Client: The target is the bacterial protein NrdH-redoxin, and the starting reference is an antibody Fv.
Target sequence: MADTRLVIYSTPTCPYCKRAKEYLFRKGIPYAEHNVAADRDAAREMVKKSGQLSVPVITIDDKVIVGFNQTQLDRLLSTPRRALEPGAPSSGPGNNNRGLI
Starting heavy-chain and light-chain sequences: VH: QVQLQESGPGLVQPSQSLSITCTVSGFSLTYYNVHWVRQSPGKGLEWLGVIFPNGLEVYNAAFISRLSISKDNSKSQVFFKMNSLQTNDTAIYFCVRSDMDGNYFDYWGQGTLVTVSA VL: DVLMTQTPLSLPVSLGDQASISCRSSQTFGPDNGSIGFEWYLQKPGQSPKLLIYKVSNRYSGVPDRFSGSGSGTDFTLKISRVEAADLGVYYCFQSFVTPPTFGGGTKLEIK

Co-folded model of the target and the binder:
């Protein structure tokens, strides 16, 4: 399995969060999810990264997407991986530590 | 029936602290944000801060040095405390509901007038 | 902070008139956001504000269809197709896309 480069900050009842996850599922894009209603540290990180008080907030590598912005998602997810390394969109471990707070 | 009700002192002298209690009913503080908004003739409606269901607090930077928000989920109460009041803090203070999903203020308290007067 | 400028400040009407209220933001929210935190509230005399329109154009539950919201970029409009006495009061636009959330200065809809 390729490493997940996409993180979504969400709640269980969020309609736009459900739409975003349905879009990602249809595209076959793996993602990690933080439930900000249950996880105070995740909620703090969401506000710090985005300046937004509400969900969804989506990060792809170092880029922050506020809300469900399909055009921006399409552009960022089309960023090519190295030509010699087929498969997953990202192999980098770069942001693994950010979700530990 | 969703309700929010503010209870505050009415009259405060300059340099004193303001404490307001928001009592909520018809919903749980473990699922909804409660915001504080004030309304004054000089500045209109101003957002002051929010407390999240999980207890995270976010403040308007203009007020962060003198404002604290806390809550007791089991009592259905949110507490607002602002220090060092001046006469331009005279306003109607509201507690207001939203959730993290909806981004909008669907229920407002009736508001409590706070007058800061020497 | 995002400045929300409403025009006009006062809008005198006769009952049954069409009314149009404008709000301009100092910062664009863009149509590609997917979720624009822009609302309209009505505050009737002696009452708290009440939500009318959320996410630019969606009517909140119980809001009559004579209310419509539109706009993009920095320019947003609330229209009331036939003003009724229950519609009188002060209308506020509001943005929550950028913290701190900010309100417009208000437009008073009143009988001329």
């Amino acid at each position: 399995m390729a490493d997940t480069r996409l993180v979504i900050y969400s709640t269980p009842t969020c309609p736009y969060c459900k739409r975003a996850k349905e879009y990602l599922f249809r595209k076959g894009i793996p993602y990690a999810e933080h439930n900000v209603a249950a996880d105070r540290d995740a909620a703090r990180e969401m506000v710090k990264k985005s300046g937004q008080l509400s969900v969804p907030v989506i990060t792809i590598d170092d880029k922050v997407i506020v809300g469900f912005n399909q055009t921006q998602l399409d552009r960022l997810l089309s960023t090519p991986r190295r030509a010699l390394e087929p498969g997953a969109p990202s192999s980098g471990p770069g942001n693994n530590n950010r979700g530990l707070i | 029936q969703v309700q929010l009700q503010e209870s505050g002192p009415g009259l405060v002298q300059p340099s004193q602290s303001l404490s307001i209690t928001c009592t909520v009913s018809g919903f749980s503080l473990t699922y909804y944000n409660v915001h504080w908004v004030r309304q004054s003739p000089g500045k209109g409606l101003e957002w002051l801060g929010v407390i999240f269901p999980n207890g995270l607090e976010v403040y308007n930077a203009a007020f962060i040095s003198r404002l604290s928000i806390s809550k007791d989920n089991s009592k259905s109460q949110v507490f607002f405390k602002m220090n060092s009041l001046q006469t331009n803090d005279t306003a109607i203070y509201f507690c207001v509901r939203s959730d993290m999903d909806g981004n909008y203020f669907d229920y407002w308290g009736q508001g409590t007038l706070v007058t800061v007067s020497a | 902070d995002v400045l929300m400028t409403q025009t006009p400040l006062s809008l005198p009407v006769s009952l049954g008139d069409q009314a149009s209220i404008s709000c301009r933001s100092s910062q664009t929210f863009g149509p590609d956001n997917g979720s624009i935190g822009f609302e309209w509230y009505l505050q009737k005399p002696g009452q708290s504000p009440k939500l009318l329109i959320y996410k630019v154009s969606n009517r909140y539950s119980g809001v009559p269809d004579r209310f419509s919201g539109s706009g993009s970029g920095t320019d947003f409009t609330l229209k009331i197709s036939r003003v009724e006495a229950a519609d009188l009061g002060v209308y506020y636009c509001f943005q929550s896309f950028v913290t701190p959330p900010t309100f417009g200065g208000g437009t008073k809809l009143e009988i001329k």
Nothing here has been tested in a laboratory; the structures and every effect on binding are a model's predictions.

Client: Numbering sequentially along each chain, what does the variant with heavy-chain V58I and light-chain S35N, F97Y and T99S do?

Consultant: It underperforms the reference in silico. In the reference, heavy-chain V58 (CDR-H2) rests against target V47 and L53. On the light chain, S35 (CDR-L1) touches target Y16, F97 (CDR-L3) sits against target V66, and the T99 side chain (CDR-L3) hydrogen-bonds to the backbone of target G51. The variant has no reliable predicted placement, so its new contacts can't be read, and four simultaneous changes leave no single culprit.

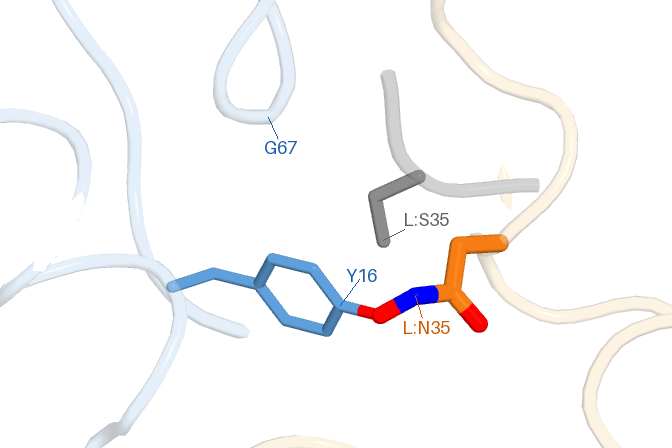
Light-chain S35N near target Y16 and G67, with the old side chain gray, the new one orange and target residues blue. Throughout, dashed lines are the polar contacts of just the one model drawn; some don't hold up in repeat predictions, and the text doesn't count them.

Client: And heavy-chain L56G with light-chain T99S?

Consultant: Predicted binding is weaker. Heavy-chain L56, in CDR-H2, covers target A43 and R44, while light-chain T99 bonds to G51. Glycine has no side chain, so L56G probably gives up that cover. The variant's pose is too uncertain to confirm this, and T99S may contribute.

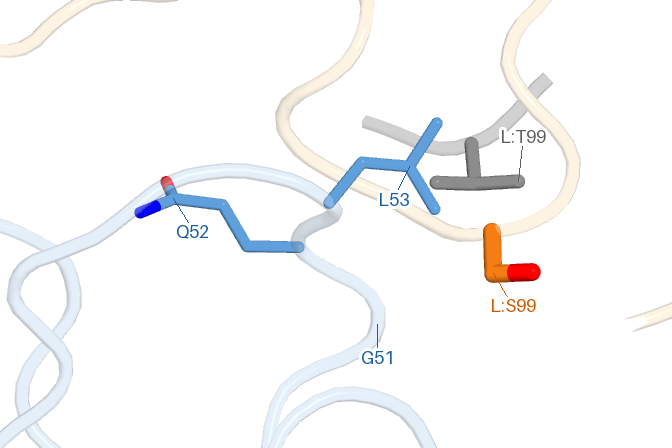
Light-chain T99S near target G51, Q52 and L53.

Client: In CDR-H3, what about heavy-chain M100W plus D101V?

Consultant: This pair is predicted to be harmful. M100 lies against target T11 and V36 and shares a backbone-to-backbone hydrogen bond with V55. D101 hydrogen-bonds to target T11 and T13 and touches C14. Valine's side chain can't hydrogen-bond, a likely cost here, though M100W could also be responsible. The new arrangement isn't predicted with confidence.

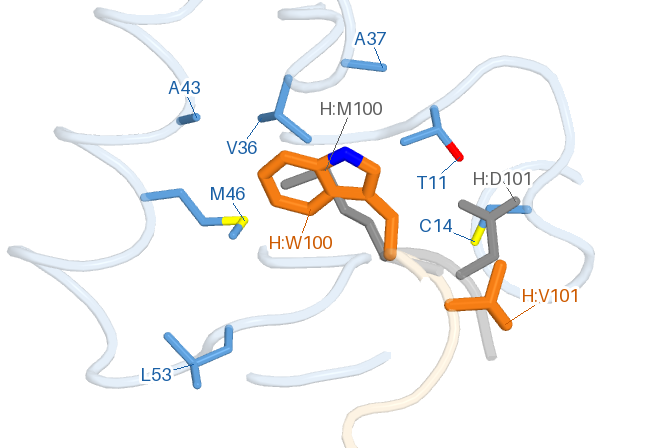
Heavy-chain M100W and D101V near target T11, C14, V36, A37, A43, M46 and L53.

Client: Next, heavy-chain V50M, F52L and G55M, with light-chain T99V?

Consultant: Predicted binding is reduced. These three heavy-chain positions are in CDR-H2: V50 meets target L53, F52 spans A43, V47 and L53, and G55 only grazes R40. Leucine is smaller than phenylalanine and lacks its ring, so F52L may cover that hydrophobic patch less well. With no dependable pose and four changes, that stays a guess.

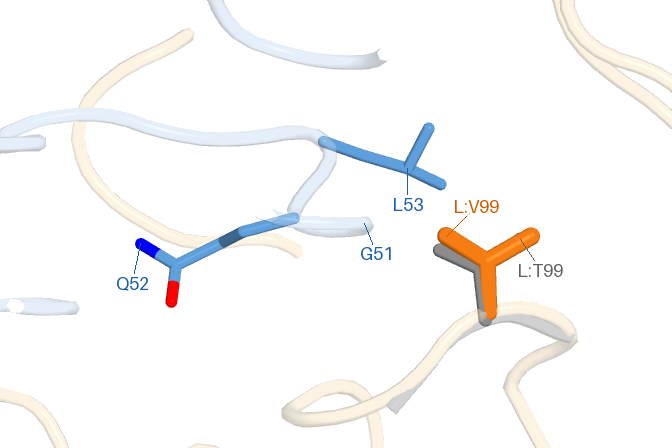
Light-chain T99V near target G51, Q52 and L53, with the variant laid onto the earlier design's pose.

Client: What happens with light-chain D32H and F97M?

Consultant: The variant underperforms in silico. D32, in CDR-L1, has no lasting target contact in the reference, whereas F97 sits against V66. Methionine is also hydrophobic but has no aromatic ring. Whether that matters is unresolved, because the variant's contacts are unclear and the changes come together.

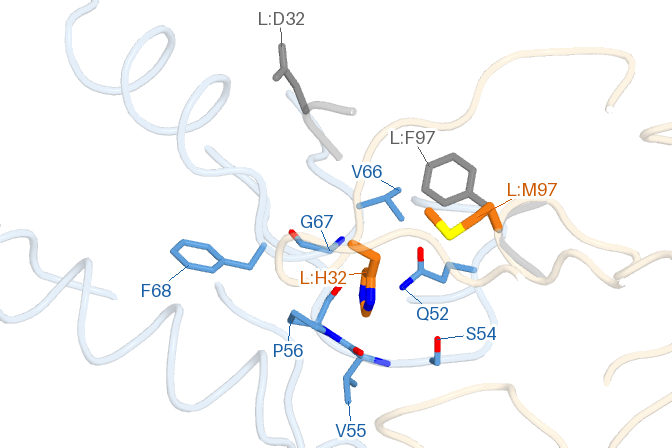
Light-chain D32H and F97M near target Q52, S54, V55, P56, V66, G67 and F68, with the variant laid onto the earlier design's pose.

Client: How about heavy-chain L56I, V58I and D101P with light-chain D32Y?

Consultant: It is predicted to be harmful. L56 and V58 supply hydrophobic contact to the target's A43, R44, V47 and L53, which isoleucine might have been expected to keep. Proline, however, can't replace the hydrogen bonds from D101 to target T11 and T13, a plausible part of the loss. The model settles on no clear pose, and no change is isolated.

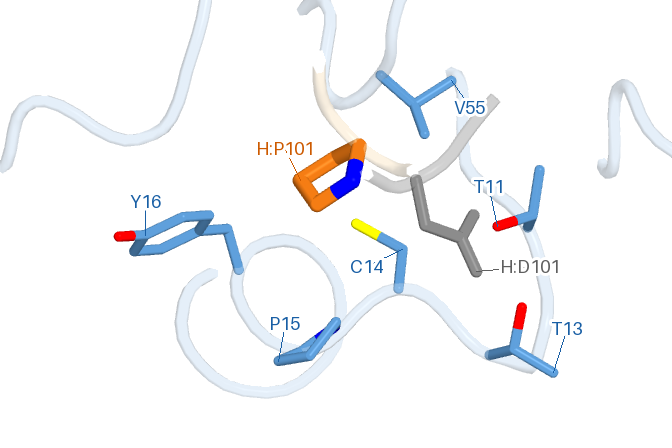
Heavy-chain D101P near target T11, T13, C14, P15, Y16 and V55.

Client: And heavy-chain N33D, N54D and L56F, together with light-chain D32K?

Consultant: Predicted binding is weaker. Heavy-chain N33 (CDR-H1) only brushes target L53. N54 (CDR-H2) does more: its side chain hydrogen-bonds to the backbone of target V36 and it lies against R40. An acid near R40 looks attractive on charge alone, so N54D isn't an obvious culprit. The contacts, unresolved in the variant, don't settle the matter.

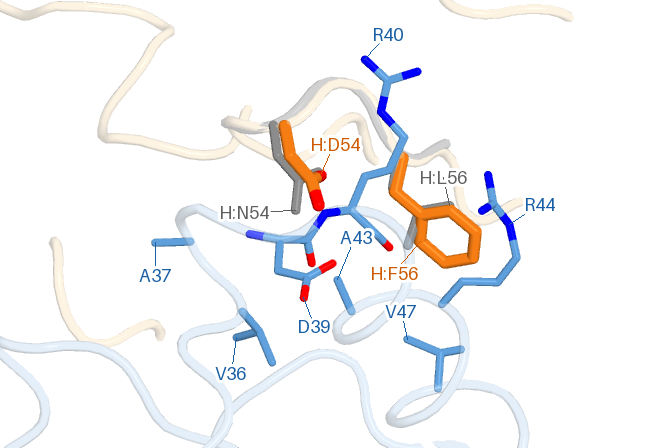
Heavy-chain L56F and N54D near target V36, A37, D39, R40, A43, R44 and V47, with the variant laid onto the earlier design's pose.

Client: What does heavy-chain N33D do alone?

Consultant: It is predicted to be harmful by itself. The change swaps a neutral side chain for a negatively charged one beside hydrophobic L53, which is probably unfavorable, although the variant's pose is uncertain. N33D may therefore have hurt the previous variant too; its three companions remain unjudged.

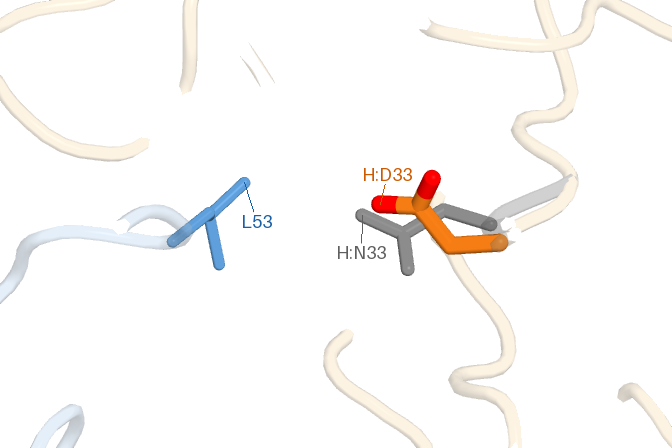
Heavy-chain N33D near target L53, with the variant laid onto the earlier design's pose.

Client: Consider heavy-chain D101T and N103G with light-chain D32E and S35D.

Consultant: Predicted binding is reduced. In CDR-H3, N103 both touches and hydrogen-bonds to target S54, alongside D101's bonds to T11 and T13. Glycine has no side chain to take over N103's role, a likely weakness. The other three changes could matter as well, and the variant's interface isn't confidently modelled.

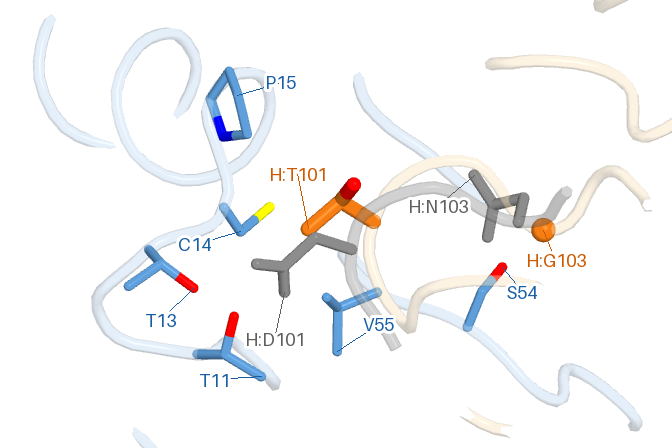
Heavy-chain D101T and N103G near target T11, T13, C14, P15, S54 and V55.

Client: What about light-chain T99V with P101L?

Consultant: This variant outperforms the reference in silico, so both changes carry forward. T99's side-chain bond to G51 gives way to a backbone-to-backbone one, and V99 now also meets target L53. L101 keeps the contact P101 had with L53. Heavy-chain N103 reaches L53 too, while heavy-chain W47 loses it and light-chain K55 leaves Y16. Hydrophobic side chains probably suit L53, but the two changes aren't separated. T99V also appeared in a weaker variant, so its partners matter.

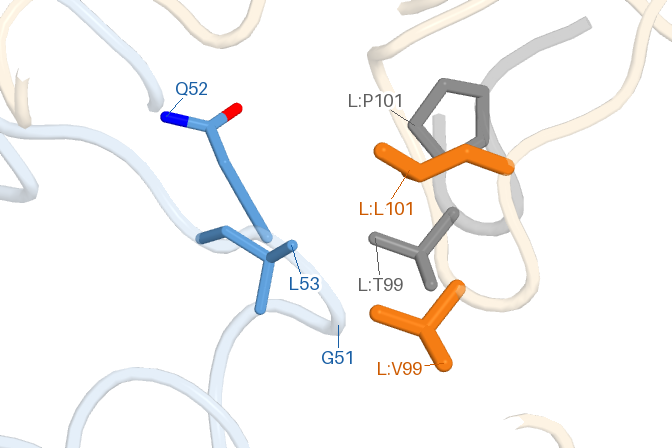
Light-chain T99V and P101L near target G51, Q52 and L53.

Client: On that new reference, what does heavy-chain N54S do?

Consultant: Predicted binding is improved, and as the only change, N54S earns the credit. N54's side-chain bond to the V36 backbone is replaced by a backbone-to-backbone bond with target A37; S54 touches A37 and stays against R40. Nearby, heavy-chain P53 meets A37 and E57 forms a salt bridge with R40, an attraction of opposite charges that likely helps. On the light chain, the F97 backbone bonds to target Q52, while V99 loses its bond to G51. S54 joins V99 and L101 in the reference.

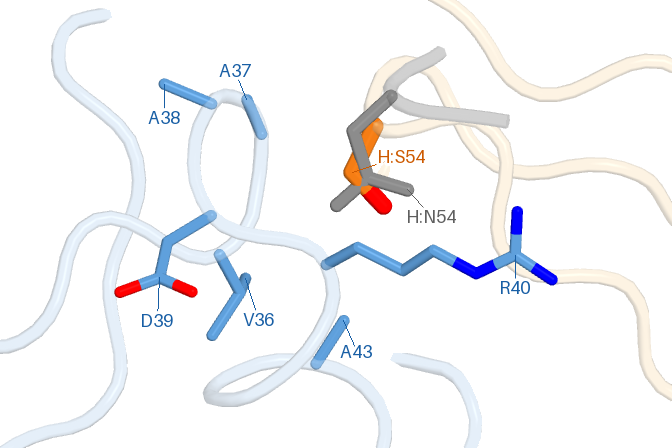
Heavy-chain N54S near target V36, A37, A38, D39, R40 and A43.

Client: Then heavy-chain S54M, L56V and M100I, plus light-chain V99N?

Consultant: Predicted binding is far weaker. All four positions touch the target in the reference: S54 at A37 and R40, L56 at R40, A43 and R44, M100 at T11, V36 and A37, and V99 at L53. V99N places a polar amide where a hydrophobic side chain met leucine, one plausible cost. The variant's own contacts are uncertain, and the large drop can't be divided among the changes.

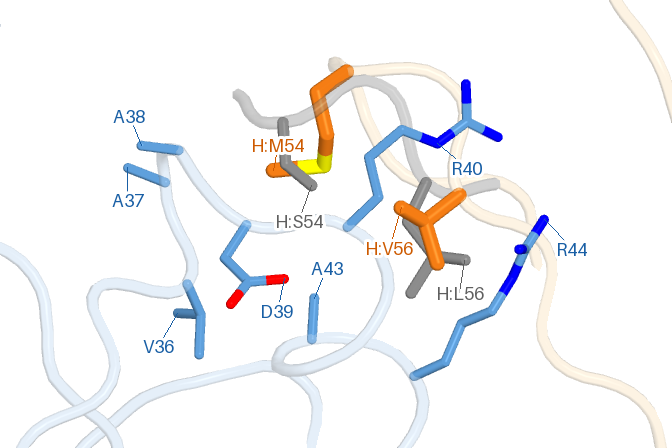
Heavy-chain S54M and L56V near target V36, A37, A38, D39, R40, A43 and R44.

Client: What about light-chain N33Q by itself?

Consultant: It looks harmless: predicted binding is about unchanged, and the reference stays as it is. N33, in CDR-L1, has no steady contact with the target. Glutamine is longer but merely skims target V66, which fits the flat result.

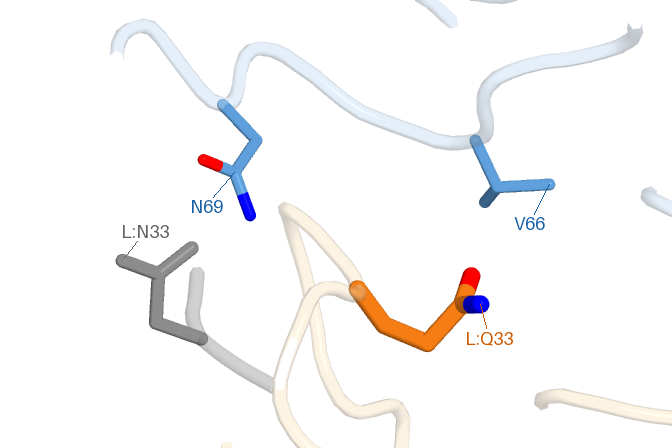
Light-chain N33Q near target V66 and N69, with the old binder laid onto the new pose.

Client: Does light-chain N33Q behave differently alongside P31N, V98I and heavy-chain G102S?

Consultant: Yes, this variant is predicted to be helpful, and all four changes enter the reference. Q33 now contacts target Y16, G67 and F68, pairs backbone to backbone with V66, and uses its side chain to bond to the F68 backbone. N31 settles against V66. Unchanged light-chain D32 touches I65 and gains both backbone and side-chain bonds to the V66 backbone, although F97 leaves V66. S102 still just grazes target S54, and I98 touches nothing steadily. Polar side chains probably suit this exposed backbone. Since N33Q alone is neutral, the gain needs at least one companion, but which one is unknown.

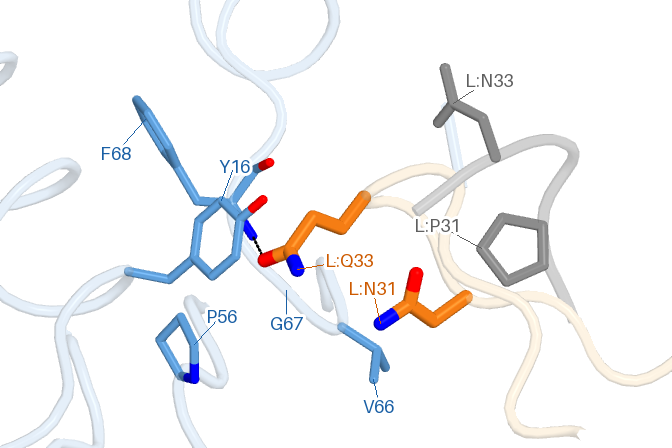
Light-chain N33Q and P31N near target Y16, P56, V66, G67 and F68, with the old binder laid onto the new pose.

Client: Now heavy-chain D101I with light-chain V56A?

Consultant: Predicted binding is weaker. In this reference D101 touches only C14, and I101 still does; position 56, in CDR-L2, has no steady contact either way. Elsewhere, heavy-chain F52 loses M46 and light-chain D32 loses I65, yet F97 regains V66 and Q33 reaches N69. N31 trades its packing against V66 for a side-chain bond to that residue's backbone. Such a mixed picture doesn't clearly explain the result.

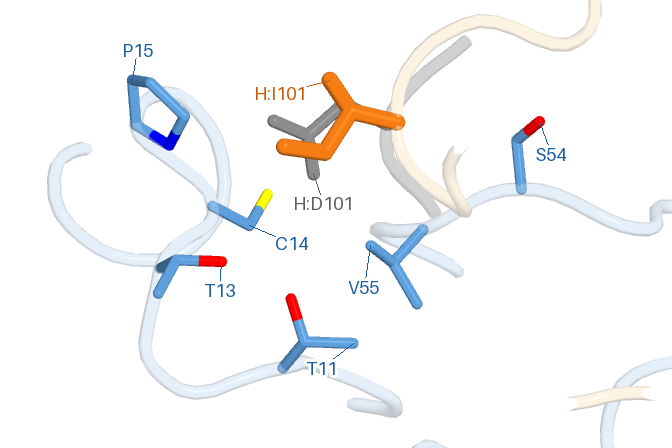
Heavy-chain D101I near target T11, T13, C14, P15, S54 and V55.

Client: And D101I paired with heavy-chain G55D instead?

Consultant: Predicted binding is essentially unchanged, so the reference stands. I101 keeps C14 and adds a backbone bond to target S54, while D55 bonds to R40 through its backbone, not its acidic side chain. Heavy-chain S54 also bonds to the V36 backbone and touches A38, and light-chain F97 returns to V66. These extra contacts bring no predicted gain. D101I is evidently tolerable in this company, so it can't simply be blamed for the previous loss.

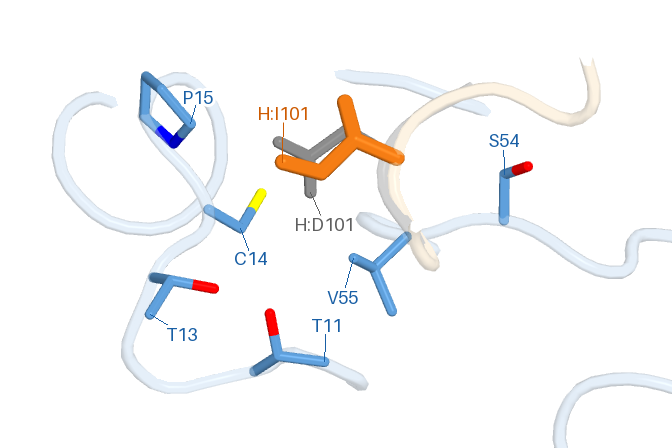
Heavy-chain D101I near target T11, T13, C14, P15, S54 and V55.

Client: Which design is best overall?

Consultant: The current reference, with heavy-chain N54S and G102S and light-chain P31N, N33Q, V98I, T99V and P101L. Its predicted binding is far stronger than the starting design's.
Final heavy-chain and light-chain sequences: VH: QVQLQESGPGLVQPSQSLSITCTVSGFSLTYYNVHWVRQSPGKGLEWLGVIFPSGLEVYNAAFISRLSISKDNSKSQVFFKMNSLQTNDTAIYFCVRSDMDSNYFDYWGQGTLVTVSA VL: DVLMTQTPLSLPVSLGDQASISCRSSQTFGNDQGSIGFEWYLQKPGQSPKLLIYKVSNRYSGVPDRFSGSGSGTDFTLKISRVEAADLGVYYCFQSFIVPLTFGGGTKLEIK

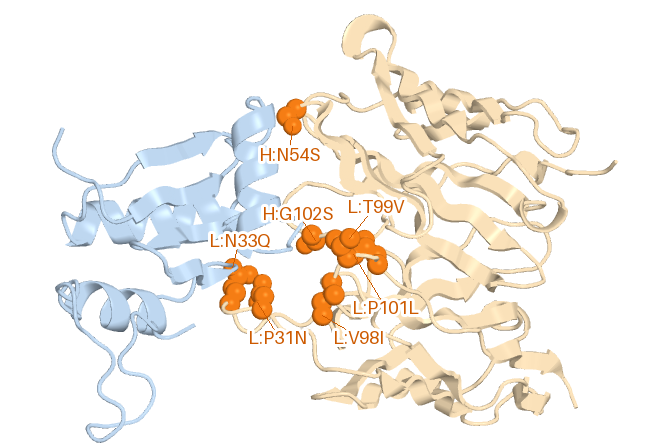
The whole final complex, with the target pale blue, the binder pale orange and side chains that differ from the start as orange spheres.

Client: So what does this target want from a binder?

Consultant: The predictions favor a hydrophobic core from heavy-chain F52, L56 and V58, over target A43, M46, V47 and L53. Every variant replacing one of these does worse, though always with other changes present. Light-chain V99 and L101 add hydrophobic contact at L53; polar V99N appears only in the far weaker variant.

Around R40, the predictions favor a small S54 and an acidic E57 on the heavy chain. In CDR-H3, M100 meets T11, V36 and A37, and N103 bonds to target S54; variants changing either do worse, again in combination. D101 is less settled, since isoleucine is tolerated in one pairing. Along V66 to F68, light-chain N31, D32 and Q33 offer polar side chains and backbone bonds, but Q33 needs company to help.

The clearest thing to avoid is a negative charge at heavy-chain N33, beside L53, because that change is predicted to be harmful even alone.